The surface this antibody Fv covered on bacterial polyribonucleotide nucleotidyltransferase ran from a hydrophobic patch on the strands, across an acidic loop, to a helix near the end of the chain. All structures and binding changes here were computed predictions, not experimental observations.

Target: MDFGACVEILPGTEGLLHISQIAEERIANVTDVLKEGDELAVKVIEVDKTGRIRLSRKEVLIAQKAAKS

Starting binder: VH: QVQLLESGGKLVKPGGSLRLSCAASGFTFSSYSMIWIRQAPGKGLEWISYIRYDGGKKIYADSLMGRFTISRDNAKNSLYLQMNSLRTEDTAVYYCARRDPVTVSGDSSSGAYQHWGQGTLVTVSS VL: DIVMTQSPLSLPVTPGEPASISCRSSQSLENSNEITYLEWYLQKPGQSPQLLIYLLAIRASGVPDRFSGSGSGTDFTLKISRVEAEDAGVYYCMQSLQAPNTFGGGTKVEIK

The predicted pose of the binder on its target:
Amino acid sequence: MDFGACVEILPGTEGLLHISQIAEERIANVTDVLKEGDELAVKVIEVDKTGRIRLSRKEVLIAQKAAKS
Amino acid sequence: QVQLLESGGKLVKPGGSLRLSCAASGFTFSSYSMIWIRQAPGKGLEWISYIRYDGGKKIYADSLMGRFTISRDNAKNSLYLQMNSLRTEDTAVYYCARRDPVTVSGDSSSGAYQHWGQGTLVTVSS
Amino acid sequence: DIVMTQSPLSLPVTPGEPASISCRSSQSLENSNEITYLEWYLQKPGQSPQLLIYLLAIRASGVPDRFSGSGSGTDFTLKISRVEAEDAGVYYCMQSLQAPNTFGGGTKVEIK
């Protein structure tokens, strides 16, 4: 997908990992960074009023980096 | 609201058997892997067993020495722990917990345990 | 199995003062993506454990920002910037890198 990845977080349940939430740096294409089957540490940042789950890998990376300094 | 409720803990003699139950509600039980964790009186927490959401994968702590069996019945929203050949060192409060994924991918077992039952006390004494 | 060691065993604290709890692992808790898999739990007297921090530094929902996690490699710290009476209980670190997940021995925080 051009705007992000739909990621199955549980059987039958998907979350959206928006392209802006994949990494700290800007990325041009989702497939340049993400491959099918990759292990990705993510945080749920929002469940919208339609029940869609929004994910962030960027927030995990930021938190991890800050906690190591 | 997620609820987990353990039951079946009681006093048993060494060498005996006991089955614990964990009733789940407030979430799609068949979508979540489940964990048993125990705590001996006055002691710390010990992870003891895992079962995948479909029942197709089970993991046990080596300290159990094959004496316990984890199972689930997704139609009844229930998790079970069958304990055999009980020993005094098995005396503990037994908690069930839901695995909340922190990693997305088909093979990750990593997770956090945000939801726990209240625990059920098993006492193994002669 | 990864061994988790906590210190101190007991930590008396005056309300309003900071507290710091140490956790050490027998091997690195980083995976191949350099993500550290460490959690912190609080067990208040008479209660089940509650999740405070996951993935080294991310606070669970509803956990006040006075709780922070830090560390790298095999050495980890939970800090409470200003301890409140409700923070009393036993704190446990846990590694979630591999099964079986393993807990530290606990640190009892007492409010003086």

H: and L: mark the binder's heavy and light chains, and unprefixed residues are the target's. Numbering is sequential along each chain.

At the start, CDR-H3 made backbone hydrogen bonds with L40 and V42, while the light chain lay against the helix from V60 to K68.

## Round 1: Three light-chain sites and CDR-H3

With H:S110->N/L:E30->Y/L:I35->T/L:A57->S, predicted binding was poorer than at the start. No reliable pose emerged. Tyrosine could not have kept L:E30's salt bridge to K68, and threonine made L:I35's contact with A41 and Q64 more polar, but neither can be singled out.

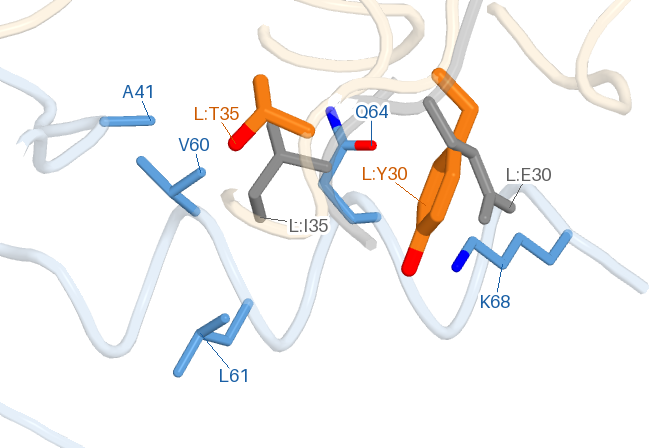
L:I35->T and L:E30->Y near A41, Q64 and K68, with old side chains gray, new ones orange and target residues blue. Each close-up shows one of several predicted models, with close polar atoms joined by dashes; the text follows the consensus of the predictions, so the two can differ.

## Round 2: H:110 and L:58

Bearing H:S110->R/L:I58->L, the binder was predicted to bind more strongly and became the current lead. Serine had only grazed E39, whereas the long, positive arginine formed a salt bridge with it, plausibly outweighing lost hydrogen bonds from H:S105 and H:S108. In CDR-L2, leucine kept the V60 contact and added A63.

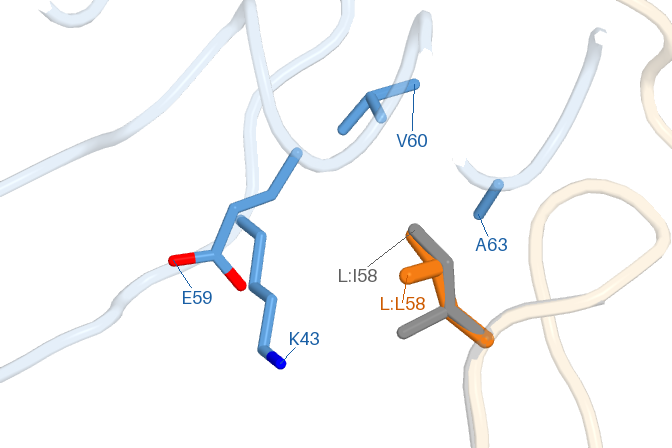
L:I58->L beside K43, V60 and A63.

## Round 3: Around the loop and helix

H:T103->I/L:E30->D/L:Y37->I/L:L56->G weakened predicted binding, leaving the lead unchanged. The complex could not be modelled with confidence. H:T103 had rested on E39, L40 and A41, and L:L56 on Q64, A67 and K68. Glycine leaves no side chain for that helix packing, one possible cost.

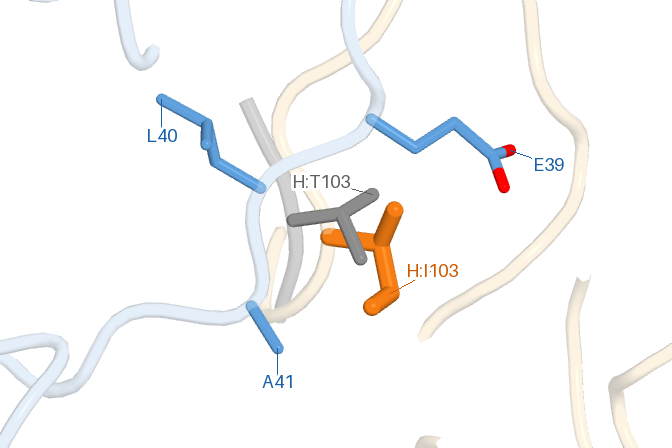
H:T103->I beside E39, L40 and A41.

## Round 4: H:105 and L:36

Once H:S105->R/L:T36->D was made, predicted recognition improved greatly, and both mutations were kept. Serine had touched G37, while arginine also reached D38 and hydrogen-bonded to the K35 backbone. Aspartate in CDR-L1 kept the backbone bond to Q64 and added a salt bridge to K68. Each new charge complemented its surroundings, so both may have helped.

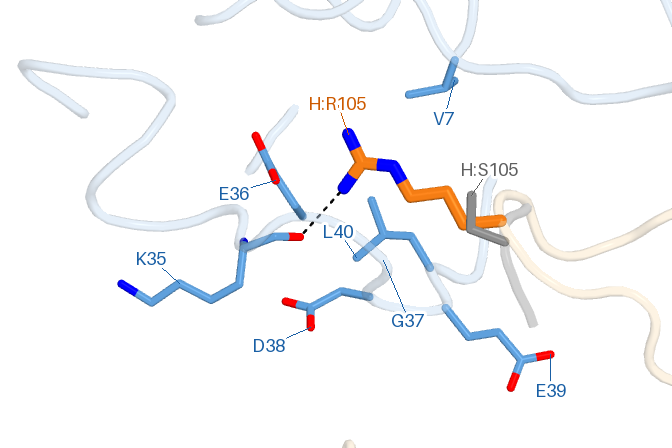
H:S105->R along the loop from K35 to L40.

## Round 5: Near the strands

The H:Y32->M/H:P101->V/H:V102->W/L:I35->T variant was predicted to bind far more weakly than the current lead. H:Y32 and H:P101 had packed against L10, and H:V102 had paired with the V42 backbone. Bulky tryptophan might have disturbed that pairing, but without a trustworthy pose this was conjecture.

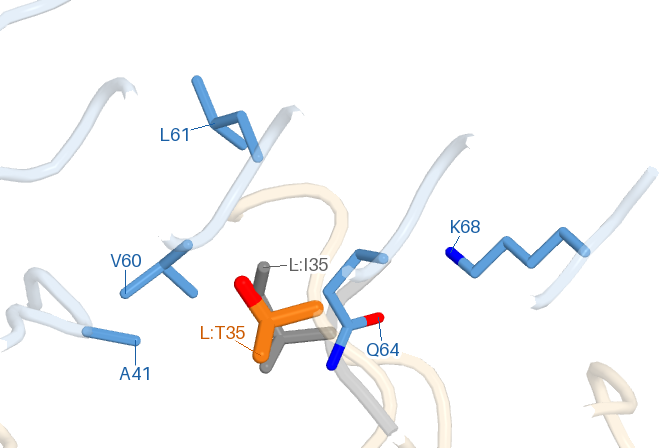
L:I35->T near A41, V60 and Q64.

## Round 6: Arginines and aromatics

With H:Y53->F/H:R105->K/H:R110->G/L:L56->Y, binding was likely to be much poorer, and the pose was uncertain. Glycine ruled out H:R110's salt bridge to E39. Lysine preserved H:R105's charge, though with fewer hydrogen-bond donors. The contacts with P11 and the helix may also have suffered.

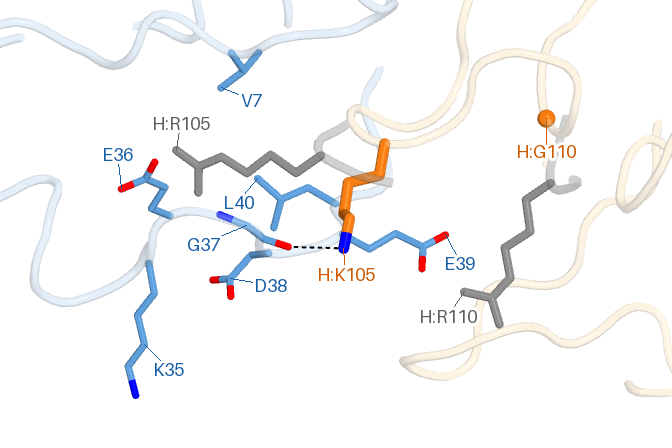
H:R105->K and H:R110->G near K35, D38 and E39.

## Round 7: H:32 and L:36

Bearing H:Y32->M/L:D36->Y, the binder was expected to bind less strongly than the lead. Methionine still touched L10. Tyrosine retained the Q64 backbone bond and packed against K68, but lost the salt bridge. H:T103's hydrogen bond to E39 and L:L56's contact with K68 also disappeared, so the cost may have been shared.

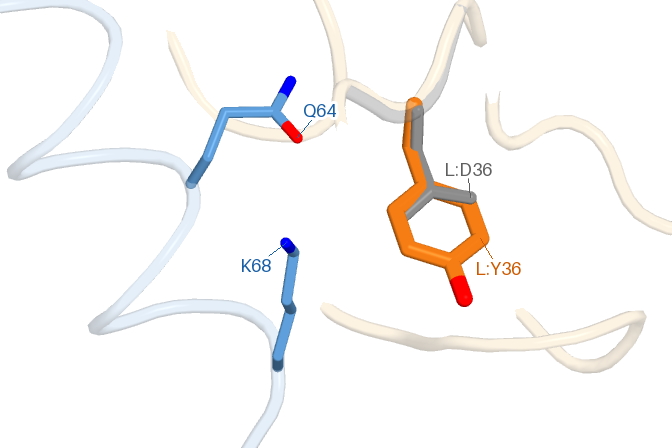
L:D36->Y beside Q64 and K68.

## Round 8: The CDR2 loops

H:Y53->F/L:A57->W made predicted binding far weaker, with no dependable pose. H:Y53 had touched P11, and the small L:A57 had sat against A63. Tryptophan may have crowded the helix, although losing the tyrosine hydroxyl could also have mattered.

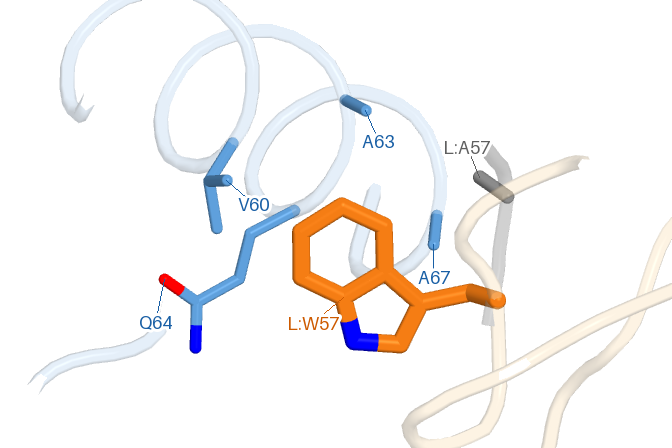
L:A57->W near V60, A63, Q64 and A67.

## Round 9: The CDR3 loops

After H:R105->S/H:D107->G/H:S108->V/L:A99->S, predicted recognition deteriorated. Serine at H:105 merely skimmed the loop and lost the K35 bond, while valine could not replace H:S108's hydrogen bond to E39. The other two positions made no lasting contact before or after, which suggested that the lost polar bonds mattered.

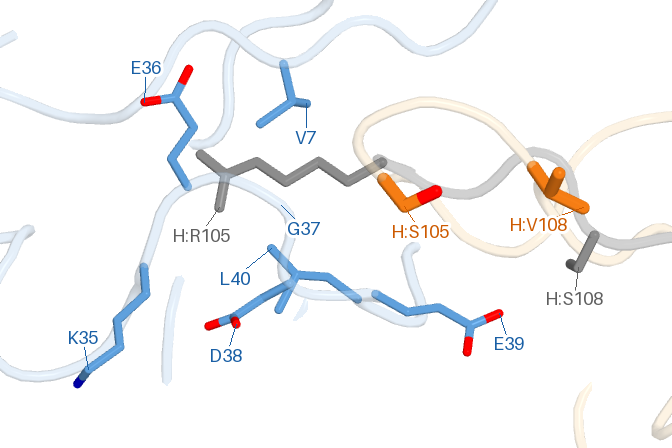
H:R105->S and H:S108->V near K35, G37 and E39.

## Round 10: Two hydrophobic sites

The L:I35->M/L:L58->F variant was a far weaker binder than the lead in the prediction. Methionine added V60 and L61 to its neighbours, and phenylalanine kept leucine's. L:D36 lost packing on K68 and L:L55 on V60, but the contacts did not readily explain so large a drop.

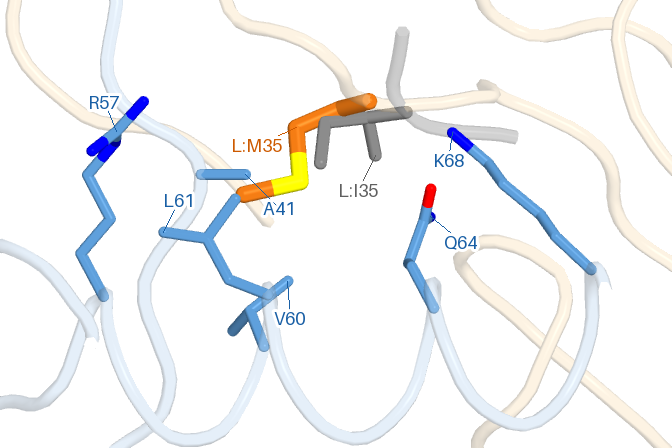
L:I35->M among A41, V60, L61 and Q64.

## Round 11: Two sites on each chain

With H:S31->K/H:V104->A/L:D36->T/L:L58->I, binding was likely to be better, and this became the current lead. In CDR-H1, lysine hydrogen-bonded to T13, where serine had only brushed L10 and P11. H:R105 gained a backbone bond to E8.

These gains perhaps offset the losses. Alanine gave up side-chain packing on I9, L40 and V42, and the light-chain reversions dropped a K68 salt bridge and an A63 contact.

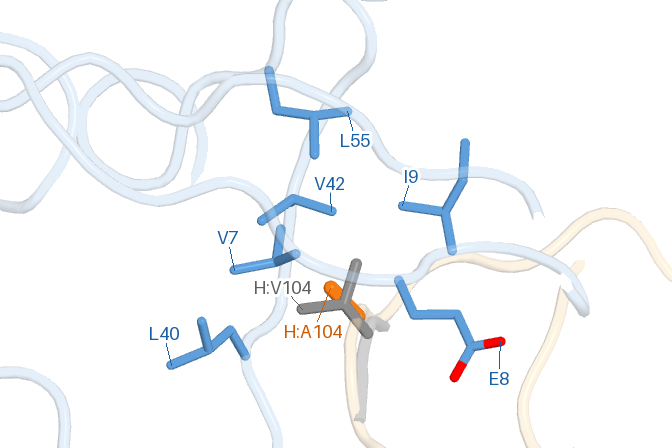
H:V104->A among V7, I9, L40 and V42.

## Round 12: Within CDR-H3

Bearing H:A104->V/H:R105->S/H:D107->G/H:R110->S, the binder was predicted to bind much less strongly. Valine restored the hydrophobic packing, and H:107 stayed clear of the target. The serines, however, lost the bonds to E8 and K35 and the E39 salt bridge. Removing both arginines beside an acidic loop was the likeliest cause.

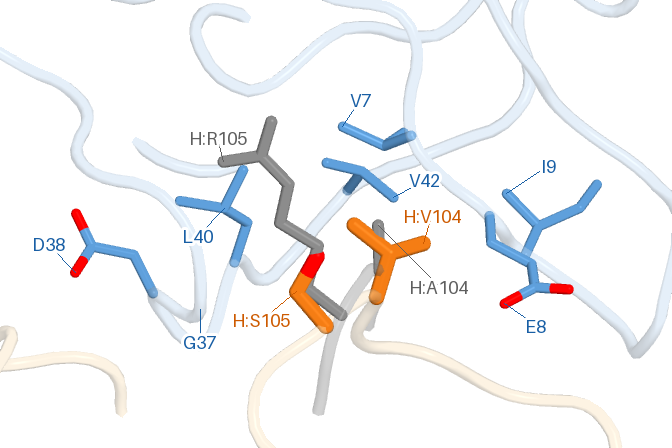
H:A104->V and H:R105->S near V7, I9, G37 and V42.

## Round 13: CDR-H3 and L:35

H:V102->I/H:G106->L/H:D107->E/L:I35->A sharply loosened the predicted grip. Isoleucine kept the V42 backbone bond, and glutamate stayed out of contact. Leucine reached E8, L10 and P11, while H:R105 traded its E8 and K35 bonds for a salt bridge to E39. Replacing flexible glycine may have reshaped the loop unfavorably, and alanine at L:35 lost most of the packing on A41.

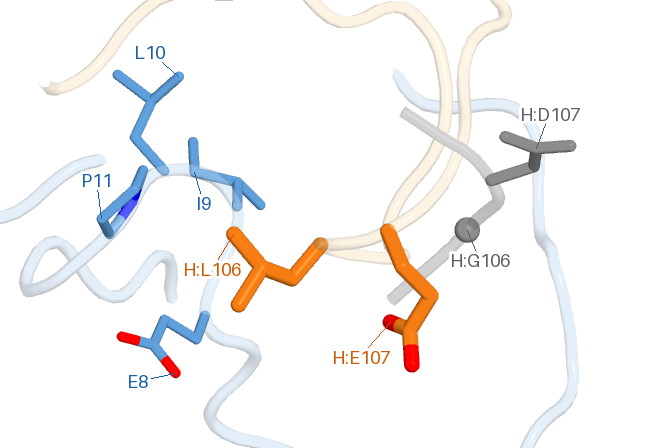
H:G106->L and H:D107->E near E8, L10 and P11, with the old binder overlaid on the new pose.

## Round 14: CDR-H3 and L:33

Once H:P101->F/H:V102->I/H:A104->V/L:N33->K was made, predicted recognition improved, and all four were carried forward. Proline had touched L10, whereas phenylalanine packed against I9, V42, V44 and L55. Valine again covered the neighbouring hydrophobic patch, and isoleucine kept the V42 bond. Lysine turned a marginal E39 contact into a salt bridge with D38. Fuller packing and matched charge plausibly both contributed.

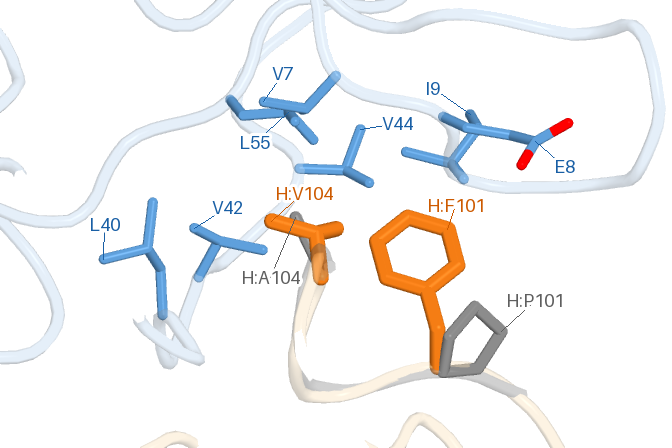
H:A104->V and H:P101->F among V7, I9, V42, V44 and L55.

## Round 15: Four reversions

The H:K31->S/H:F101->P/H:R105->S/L:K33->N variant was predicted to bind far more weakly than the current lead. It lost the hydrogen bonds to P11 and T13, the aromatic packing and the D38 salt bridge. New backbone contacts at G37 and E39 apparently did not compensate. H:R105 had only grazed the target in this lead, so its share was unclear.

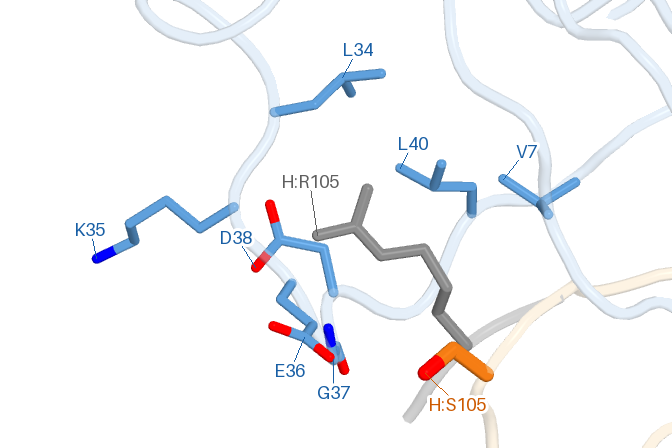
H:R105->S near K35, G37 and D38.

## What the target wants

The round 14 design was the best overall, with a confidently modelled interface and much stronger predicted binding than the start.

Final binder: VH: QVQLLESGGKLVKPGGSLRLSCAASGFTFSKYSMIWIRQAPGKGLEWISYIRYDGGKKIYADSLMGRFTISRDNAKNSLYLQMNSLRTEDTAVYYCARRDFITVRGDSSRGAYQHWGQGTLVTVSS VL: DIVMTQSPLSLPVTPGEPASISCRSSQSLENSKEITYLEWYLQKPGQSPQLLIYLLAIRASGVPDRFSGSGSGTDFTLKISRVEAEDAGVYYCMQSLQAPNTFGGGTKVEIK

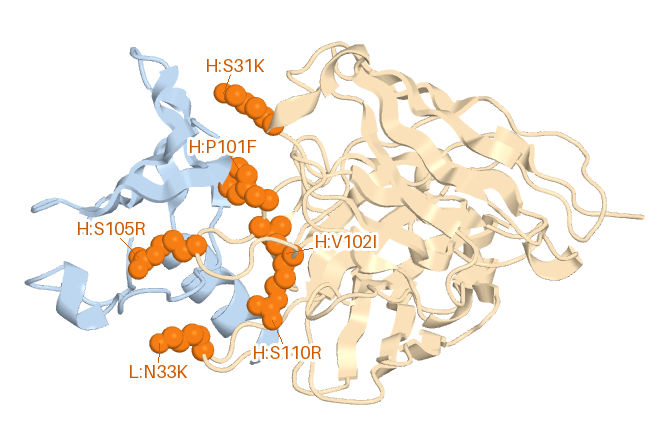
The whole final complex, with the target pale blue, the binder pale orange and side chains that differ from the start as orange spheres.

No mutation was tested alone, so these preferences are inferences. On the strands, the predictions favored an aromatic at H:101, a small hydrophobic residue at H:104, and backbone pairing from H:102 and H:104 to V42 and L40. They also favored lysine at H:31, reaching P11 and T13.

Beside the acidic loop, they favored positive side chains: H:R110 for E39, L:K33 for D38, and H:R105, despite its variable contacts. Along the helix, the best design kept L:E30 opposite K68 and aliphatic residues at L:55 to L:58, while L:36 accepted threonine or aspartate.

The predictions argued against removing the CDR-H3 arginines, replacing L:I35 or H:G106, and putting aromatics against the helix. Extra contacts alone did not ensure better predicted binding.